The target is 2-hydroxy-6-oxo-6-phenylhexa-2,4-dienoic acid hydrolase (PcbD) from Archaeoglobaceae, or possibly one domain of it: MKKIQAMRFGFFDSDGLKLRYFECGEGEPLILIHGLGDCIEGWTFQYDDFSKHFRVVALDLRGFGMSDVPESISVEDFARDVKNLIDHLGIERANLLGLSMGGVVCMEFYRQYPEMVKSLVLANTLHKLPDAGRAMFEQRLKLLESSPDMTQIAEFIAEMSIHQDRPELKELVKTIIRKNNKEFYTKVTAELGRINYEDLLPKIEVPTLVITAEFDVTTPPALGREIASLIPKCDIPN

The starting binder is a nanobody of 114 residues: QVQLVESGGGLVQAEGSLRLSCLVSGDIPTMPVLGWYRQAPGKQREFVARIVADIRIEYADSVRGRFTISKDNSKKTLYLQMGSLQPEDTAVYYCRLYQFVTYWGQGTQVTVSS

The two are predicted to dock like this:
Amino acid sequence: MKKIQAMRFGFFDSDGLKLRYFECGEGEPLILIHGLGDCIEGWTFQYDDFSKHFRVVALDLRGFGMSDVPESISVEDFARDVKNLIDHLGIERANLLGLSMGGVVCMEFYRQYPEMVKSLVLANTLHKLPDAGRAMFEQRLKLLESSPDMTQIAEFIAEMSIHQDRPELKELVKTIIRKNNKEFYTKVTAELGRINYEDLLPKIEVPTLVITAEFDVTTPPALGREIASLIPKCDIPN
Amino acid sequence: QVQLVESGGGLVQAEGSLRLSCLVSGDIPTMPVLGWYRQAPGKQREFVARIVADIRIEYADSVRGRFTISKDNSKKTLYLQMGSLQPEDTAVYYCRLYQFVTYWGQGTQVTVSS
Repeated sequence: MKKIQAMRFGFFDSDGLKLRYFECGEGEPLILIHGLGDCIEGWTFQYDDFSKHFRVVALDLRGFGMSDVPESISVEDFARDVKNLIDHLGIERANLLGLSMGGVVCMEFYRQYPEMVKSLVLANTLHKLPDAGRAMFEQRLKLLESSPDMTQIAEFIAEMSIHQDRPELKELVKTIIRKNNKEFYTKVTAELGRINYEDLLPKIEVPTLVITAEFDVTTPPALGREIASLIPKCDIPN
Repeated sequence: QVQLVESGGGLVQAEGSLRLSCLVSGDIPTMPVLGWYRQAPGKQREFVARIVADIRIEYADSVRGRFTISKDNSKKTLYLQMGSLQPEDTAVYYCRLYQFVTYWGQGTQVTVSS
């Protein structure tokens, strides 16, 4: 008996861009939406467990992984990538799980296509850039603008996100981030500084789970509690 | 620029205690990563403990429960309280500050006699 069943890689069209997707397992659709600088491979440790219960679908959003890189970006474009994937696969309603930037994409997806959402999982994410995070955001953007490539940003992300005793995970994260197109990554970073979904959250009518990490520096738990407080049918585990 | 000055090292008997200090001066960045590393004779520098952006504290497994990292922002000082010291803890201890660029102190010697 296979642990990961019905594995398939493919490509689909989204606004004339060729985007990569991956699927495994059977059952209710669960769409995995990666964070800034990540890709399908970022879910490697989740596929086995998730595919036991769901038809798991993941994509490389435009500009990431093996998907085509556009010249410009908005969060609306990312939501349309997810919409076009769901249509390509013949899915009518899906459960969406978004990590970090992927959570922002889930919120925008719900804004545009609420009828296509069965439930939301919003993990380590934000609905707006909090005042407390402004300084770090501005420093990240300056680092990107002054850097010739992704090397210093990859080091920064690994230092802030991965326990020092996990060097293999640090190297994996750095490898994924280093492969990004710096100019596009910078544009997306700037776009994320401008988002605000505060007005949307009270209008979300589907079951929603908010997941936080106690010691997350970039998206602290207090931010997840604020998101959860605004959404009517929301759980947030301890 | 940033400067790091360690103090508090010395010779101590096994099972003893020491507190290391690291004075941080200069243009200190917002939300730094501050930590302690050590290098024993003939070995590579290894992680001991760190504070990530005043939020997350991490310890190496070899020191968890025996060492405590802390800081005093008003004094711009990072501390390492070392208890239950063993000869294997003998090393040069270095203070590190990171945000995009790494800064190291000169190190302070800790020697634990059996």

The site on PcbD combines helical residues, including Met136, Gln139, Phe156, Glu159 and Met160, with loops carrying His163, Gln164, Phe215 and Val217. The nanobody's CDR1 loop lies by target Met136, CDR2 spans Glu159 and the target loops, and CDR3 faces Gln139, Phe156 and Glu159. Numbering is sequential along each chain and follows no antibody scheme.

Every structure and effect on binding described here is computed, not measured. Each mutant is built from, and compared with, the current lead, meaning the best design so far.

The first mutant changes tyrosine 98 to isoleucine in CDR3, and it scores below the starting design. Tyr98 rests against target Phe156 and Glu159. The mutant cannot be placed reliably on the target, so its contacts are unknown, but a short branched side chain plausibly makes a poor substitute for the broad ring.

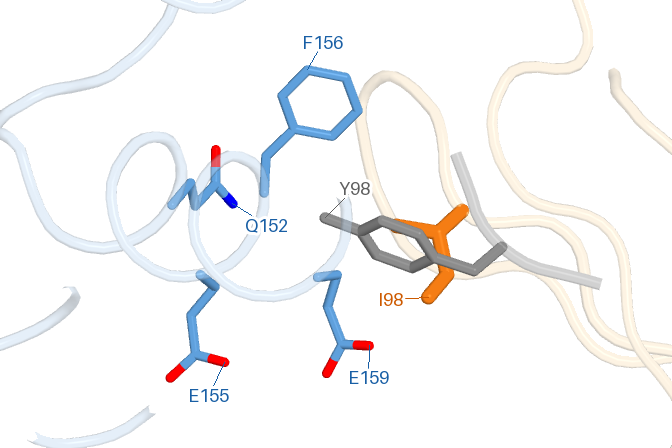
Tyrosine 98 to isoleucine, with the old side chain in gray, the new one in orange, and target Gln152, Glu155, Phe156 and Glu159 in blue. Here and below, any dashes link polar atoms that lie close in one sampled model; the text follows the consensus of the predictions, so the two can differ.

Changing alanine 53 to serine in CDR2 leaves predicted binding about the same, so alanine stays. Ala53 sits against target Val217, while serine only grazes Val217 and Met160. These nonpolar side chains seem to offer a hydroxyl little.

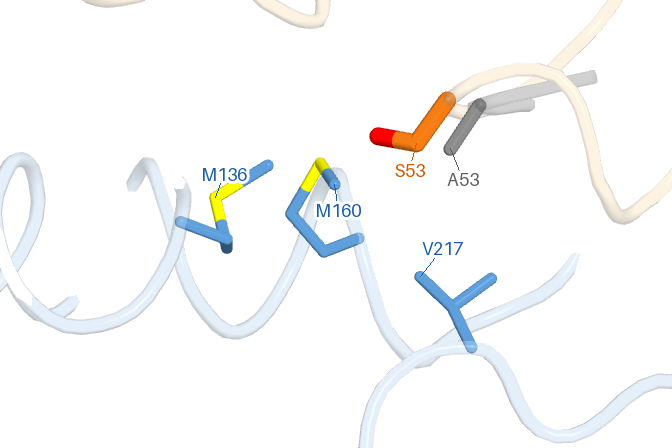
Alanine 53 to serine, near target Met136, Met160 and Val217.

Arginine 56 to serine, also in CDR2, is predicted to destabilize the complex severely. Arg56 hydrogen-bonds to the backbone of target Met160 and Phe215 and lies against Phe215. The mutant has no dependable pose, but serine is probably too short to replace those interactions.

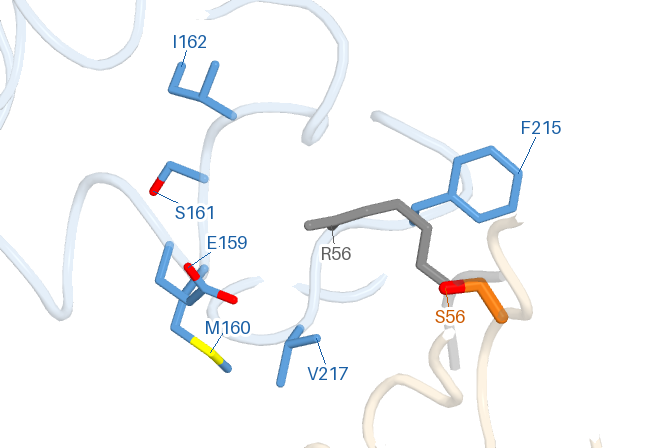
Arginine 56 to serine, with target Glu159 through Ile162, Phe215 and Val217.

Next door, isoleucine 55 to serine outperforms the starting design in silico and becomes the current lead. Ile55 presses against target Phe215 and Val217, whereas serine hardly reaches them. Lost contact does not explain a gain, though a small polar residue may sit more comfortably in this part of CDR2.

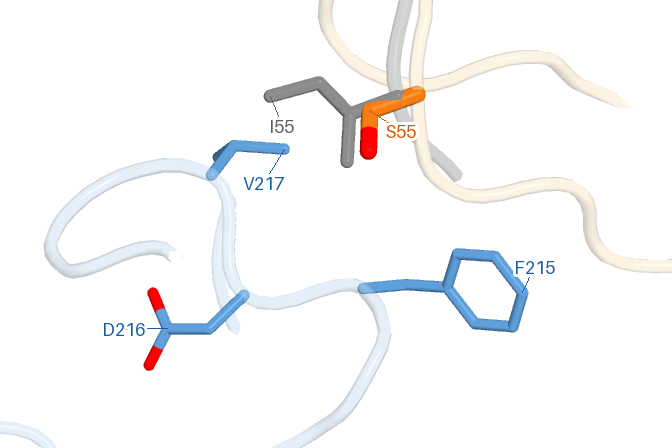
Isoleucine 55 to serine, beside target Phe215, Asp216 and Val217.

In CDR1, proline 29 to tyrosine scores about level with the current lead and is not kept. Proline has no steady contact with the target, and the new ring merely brushes target Gln139.

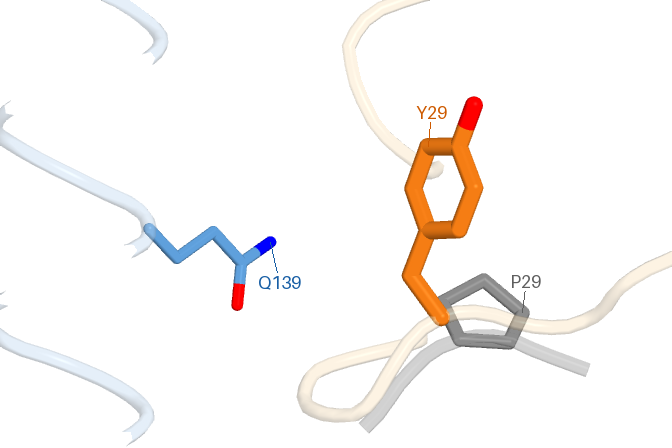
Proline 29 to tyrosine, near target Gln139.

Methionine 31 to glutamate makes no appreciable difference to predicted binding, and the current lead stands. The pose shifts, however. Met31 touches target Met136, while Glu31 meets Pro220 and forms a salt bridge with Arg225.

Elsewhere, binder Pro29 and Val33 gain contact with target Met136 and Val217, respectively, and binder Tyr37 hydrogen-bonds to Glu159. In exchange, binder Arg50 loses its salt bridge to Glu159 and its hydrogen bond to Gln164, and binder Val52 leaves Met160. Gains and losses appear to cancel.

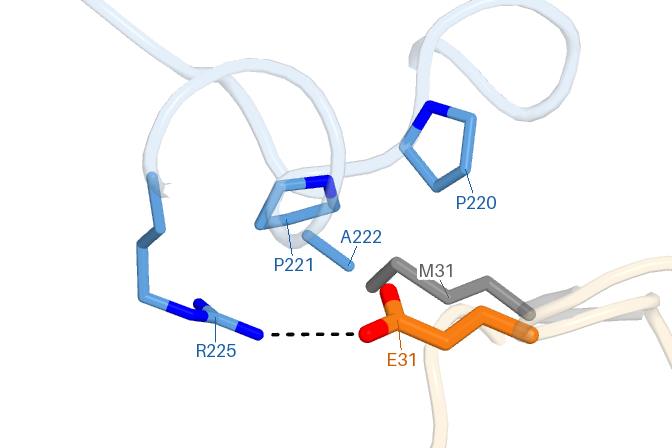
Methionine 31 to glutamate, with the old binder laid onto the new pose near target Pro220 and Arg225.

With proline 32 to asparagine, the prediction is essentially unchanged and the change is set aside. Neither residue touches the target steadily. Binder Met31 gains contact with target Met160, and binder Tyr98 with Glu155, to no evident benefit.

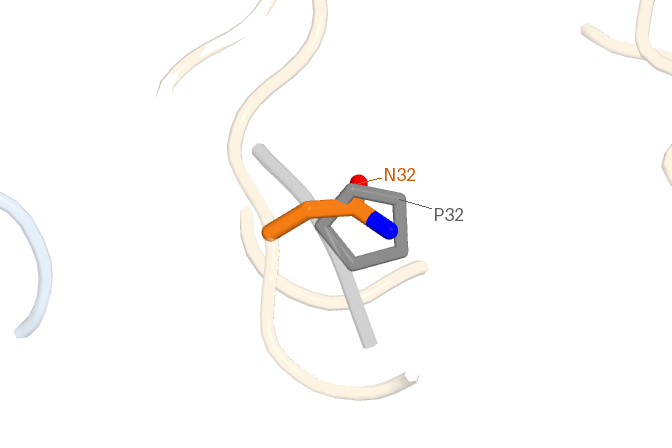
Proline 32 to asparagine, with no target residue close enough to draw.

The next mutant combines arginine 56 to methionine, arginine 96 to valine and tyrosine 98 to serine, and it scores far below the current lead. In that lead, Arg56 hydrogen-bonds to the backbone of target Met160, Arg96 forms a salt bridge with Glu159, and Tyr98 both leans on Phe156 and bonds to its backbone. The replacements remove the positive charges and the ring, and no trustworthy pose emerges. The loss cannot be assigned to any single change.

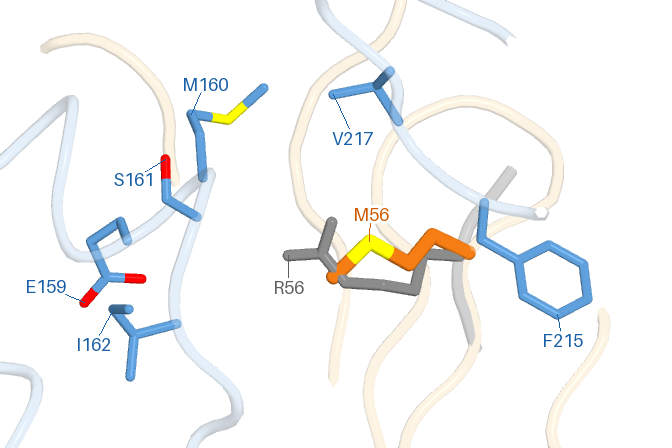
Arginine 56 to methionine, with the mutant laid onto the earlier design's pose near target Met160, Phe215 and Val217.

Together, proline 29 to tyrosine, threonine 30 to valine and proline 32 to asparagine are predicted to stabilize the complex, and all three join Ser55 in the current lead. Previously the prolines had no steady contacts and Thr30 only skimmed target Gln139. Now Tyr29 lies against Gln139, Val30 contacts Ala135, and Asn32 lightly touches Met160. The backbones of binder Val30 and Met31 hydrogen-bond to Gln139, and Met31 also reaches Phe156 and Met160.

Neither proline change helps alone. Val30 may be responsible, or the changes may jointly let CDR1 settle against the target, but valine is never tested by itself.

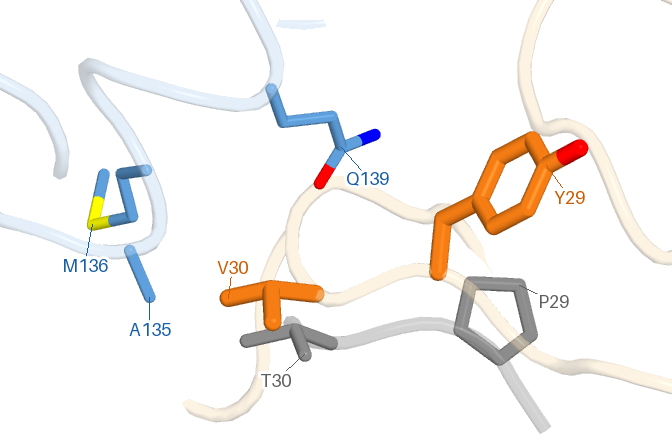
Threonine 30 to valine and proline 29 to tyrosine, with target Ala135, Met136 and Gln139.

Methionine 31 to glutamate, repeated in this new loop, is predicted to bind more weakly. Met31 here nestles among target Met136, Gln139, Phe156 and Met160. Glutamate retains only Met136 and Phe156, and the backbone hydrogen bonds from binder positions 30 and 31 to Gln139 disappear. A charge probably suits this largely nonpolar patch poorly. Its earlier neutral result came with a shifted pose and a salt bridge, which is absent here.

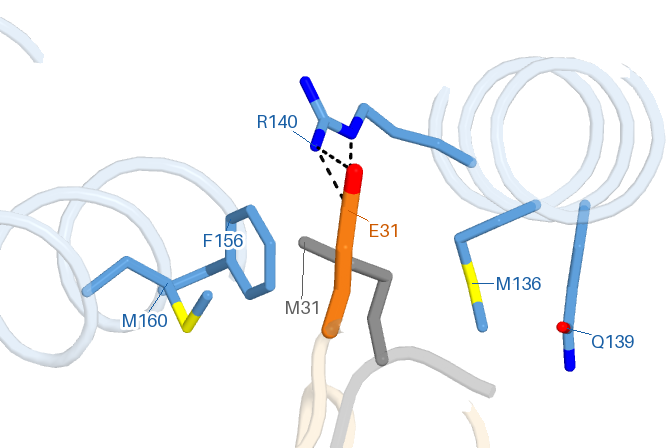
Methionine 31 to glutamate, among target Met136, Gln139, Phe156 and Met160.

Changing phenylalanine 100 to glycine in CDR3 gives a mutant predicted to bind more tightly, and it becomes the current lead. The ring contacts target Gln139, Leu143 and Phe156, while glycine keeps only faint contact with the latter two. The contacts alone do not account for the gain. Glycine may relieve crowding or allow a more favorable backbone shape.

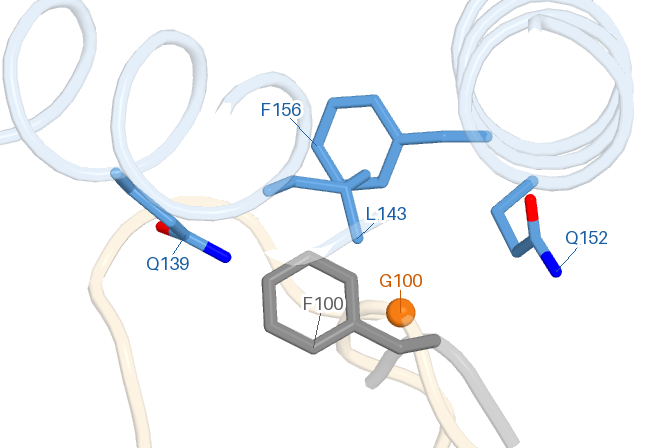
Phenylalanine 100 to glycine, with target Gln139, Leu143, Gln152 and Phe156.

A mutant carrying tyrosine 29 to arginine, alanine 53 to serine and glycine 100 to phenylalanine underperforms badly in silico. Yet Arg29 keeps tyrosine's contact with target Gln139, Ser53 sits more firmly on Val217 than alanine did, and Phe100 regains its former neighbors. Restoring the ring is a likely contributor, given the previous result, but the shares of the three changes are unresolved.

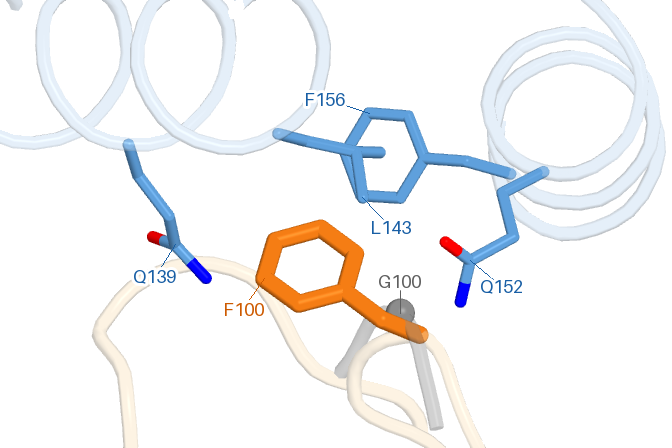
Glycine 100 to phenylalanine, with target Gln139, Leu143, Gln152 and Phe156.

Shortening glutamine 99 to asparagine scores below the current lead. Gln99 only grazes target Gln139 and Phe156, while Asn99 makes a backbone hydrogen bond to Gln139. CDR1 contacts also rearrange: binder Val30 and Asn32 engage Gln139 and Asn32 meets Phe156, but Tyr29 leaves Gln139 and Val30 loses Ala135 and Met136. That lost packing may outweigh the new bonds.

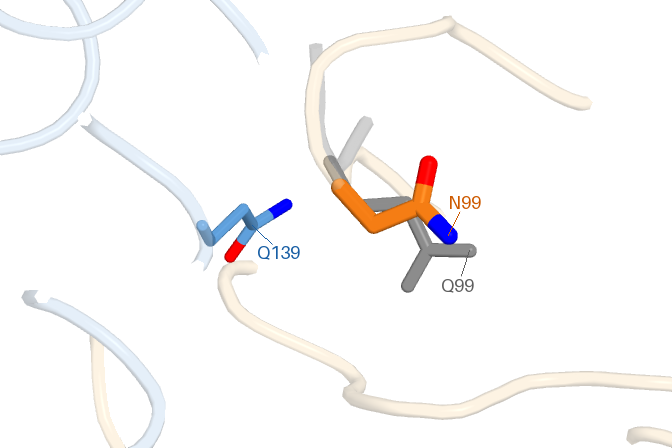
Glutamine 99 to asparagine, beside target Gln139.

Methionine 31 to tyrosine is predicted to destabilize the complex. Tyrosine keeps all of methionine's contacts, which now include target Val217, and adds a hydrogen bond to Thr218. These contacts leave the loss unexplained, although a rigid ring may fit less easily than a flexible chain.

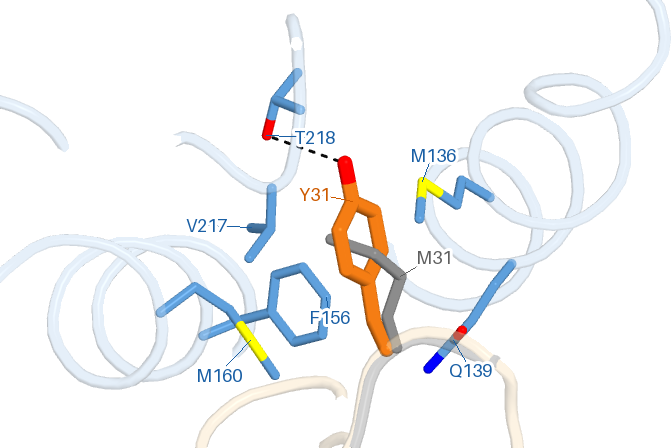
Methionine 31 to tyrosine, among target Met136, Gln139, Phe156, Met160, Val217 and Thr218.

Glycine 100 to valine underperforms in silico. Glycine lightly touches target Leu143 and Phe156, and valine brushes only Leu143. Binder Tyr98 gains contact with target Met160, but binder Asp61 comes close to the similarly charged target Asp165. With both valine and phenylalanine behind glycine, position 100 seems to favor small size or backbone freedom.

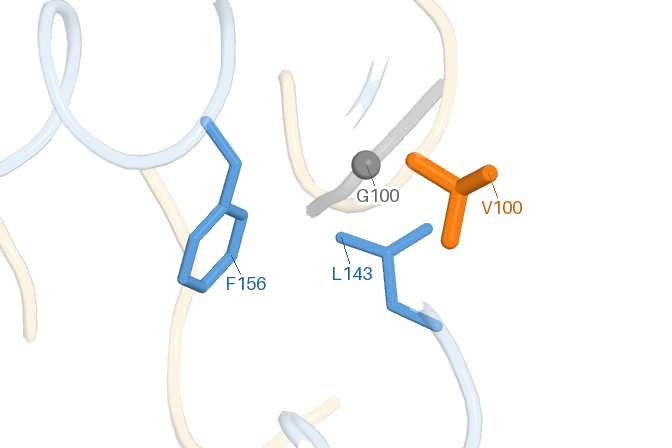
Glycine 100 to valine, near target Leu143 and Phe156.

With glutamine 99 to arginine, the nanobody is predicted to bind far more weakly. Glutamine skims target Gln139 and Phe156, and arginine skims only Gln139. So small a difference does not explain so large a drop, though the added length or charge may be poorly accommodated.

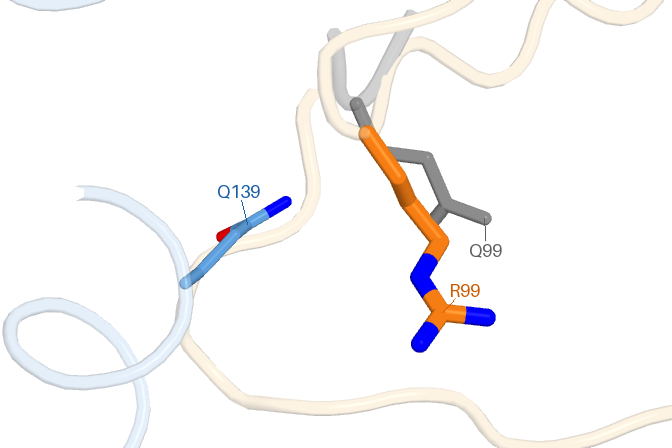
Glutamine 99 to arginine, near target Gln139.

The best design overall carries proline 29 to tyrosine, threonine 30 to valine, proline 32 to asparagine, isoleucine 55 to serine and phenylalanine 100 to glycine. It scores far above the starting design, and its interface is predicted with confidence.

Its sequence is: QVQLVESGGGLVQAEGSLRLSCLVSGDIYVMNVLGWYRQAPGKQREFVARIVADSRIEYADSVRGRFTISKDNSKKTLYLQMGSLQPEDTAVYYCRLYQGVTYWGQGTQVTVSS

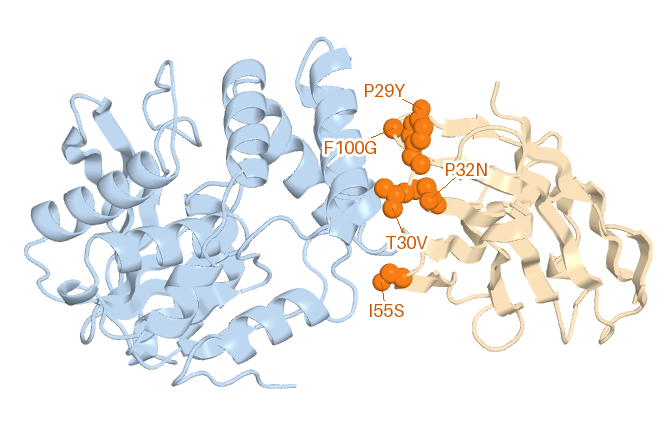
The whole final complex, with the target in pale blue, the binder in pale orange and the side chains that differ from the start as orange spheres.

Against this target, the predictions favor a binder that surrounds target Glu159 and the nearby backbone with arginines and an aromatic ring. Binder Arg50 and Arg96 form salt bridges with Glu159, Arg56 bonds to the backbone of Met160, and Tyr98 covers Phe156 and Glu159. Single changes support keeping Arg56 and Tyr98, while the case for Arg50 and Arg96 rests mainly on modelled contacts. Binder Phe47 and Glu58 extend the interface to target Gln164, and Val33 and Val52 lie against Met160.

In CDR1, the predictions favor Tyr29, Val30 and Asn32 as a set, with a flexible, nonpolar methionine at 31 reaching among target Met136, Phe156, Met160 and Val217 while its backbone bonds to Gln139. They also prefer a small serine at binder position 55, glutamine at 99 and glycine at 100.

They disfavor serine at 56, isoleucine at 98, glutamate or tyrosine at 31 in the remodelled loop, asparagine or arginine at 99, and bulk at 100. Extra contact is an unreliable guide at this site, since predicted binding improves at both 55 and 100 when the binder touches the target less.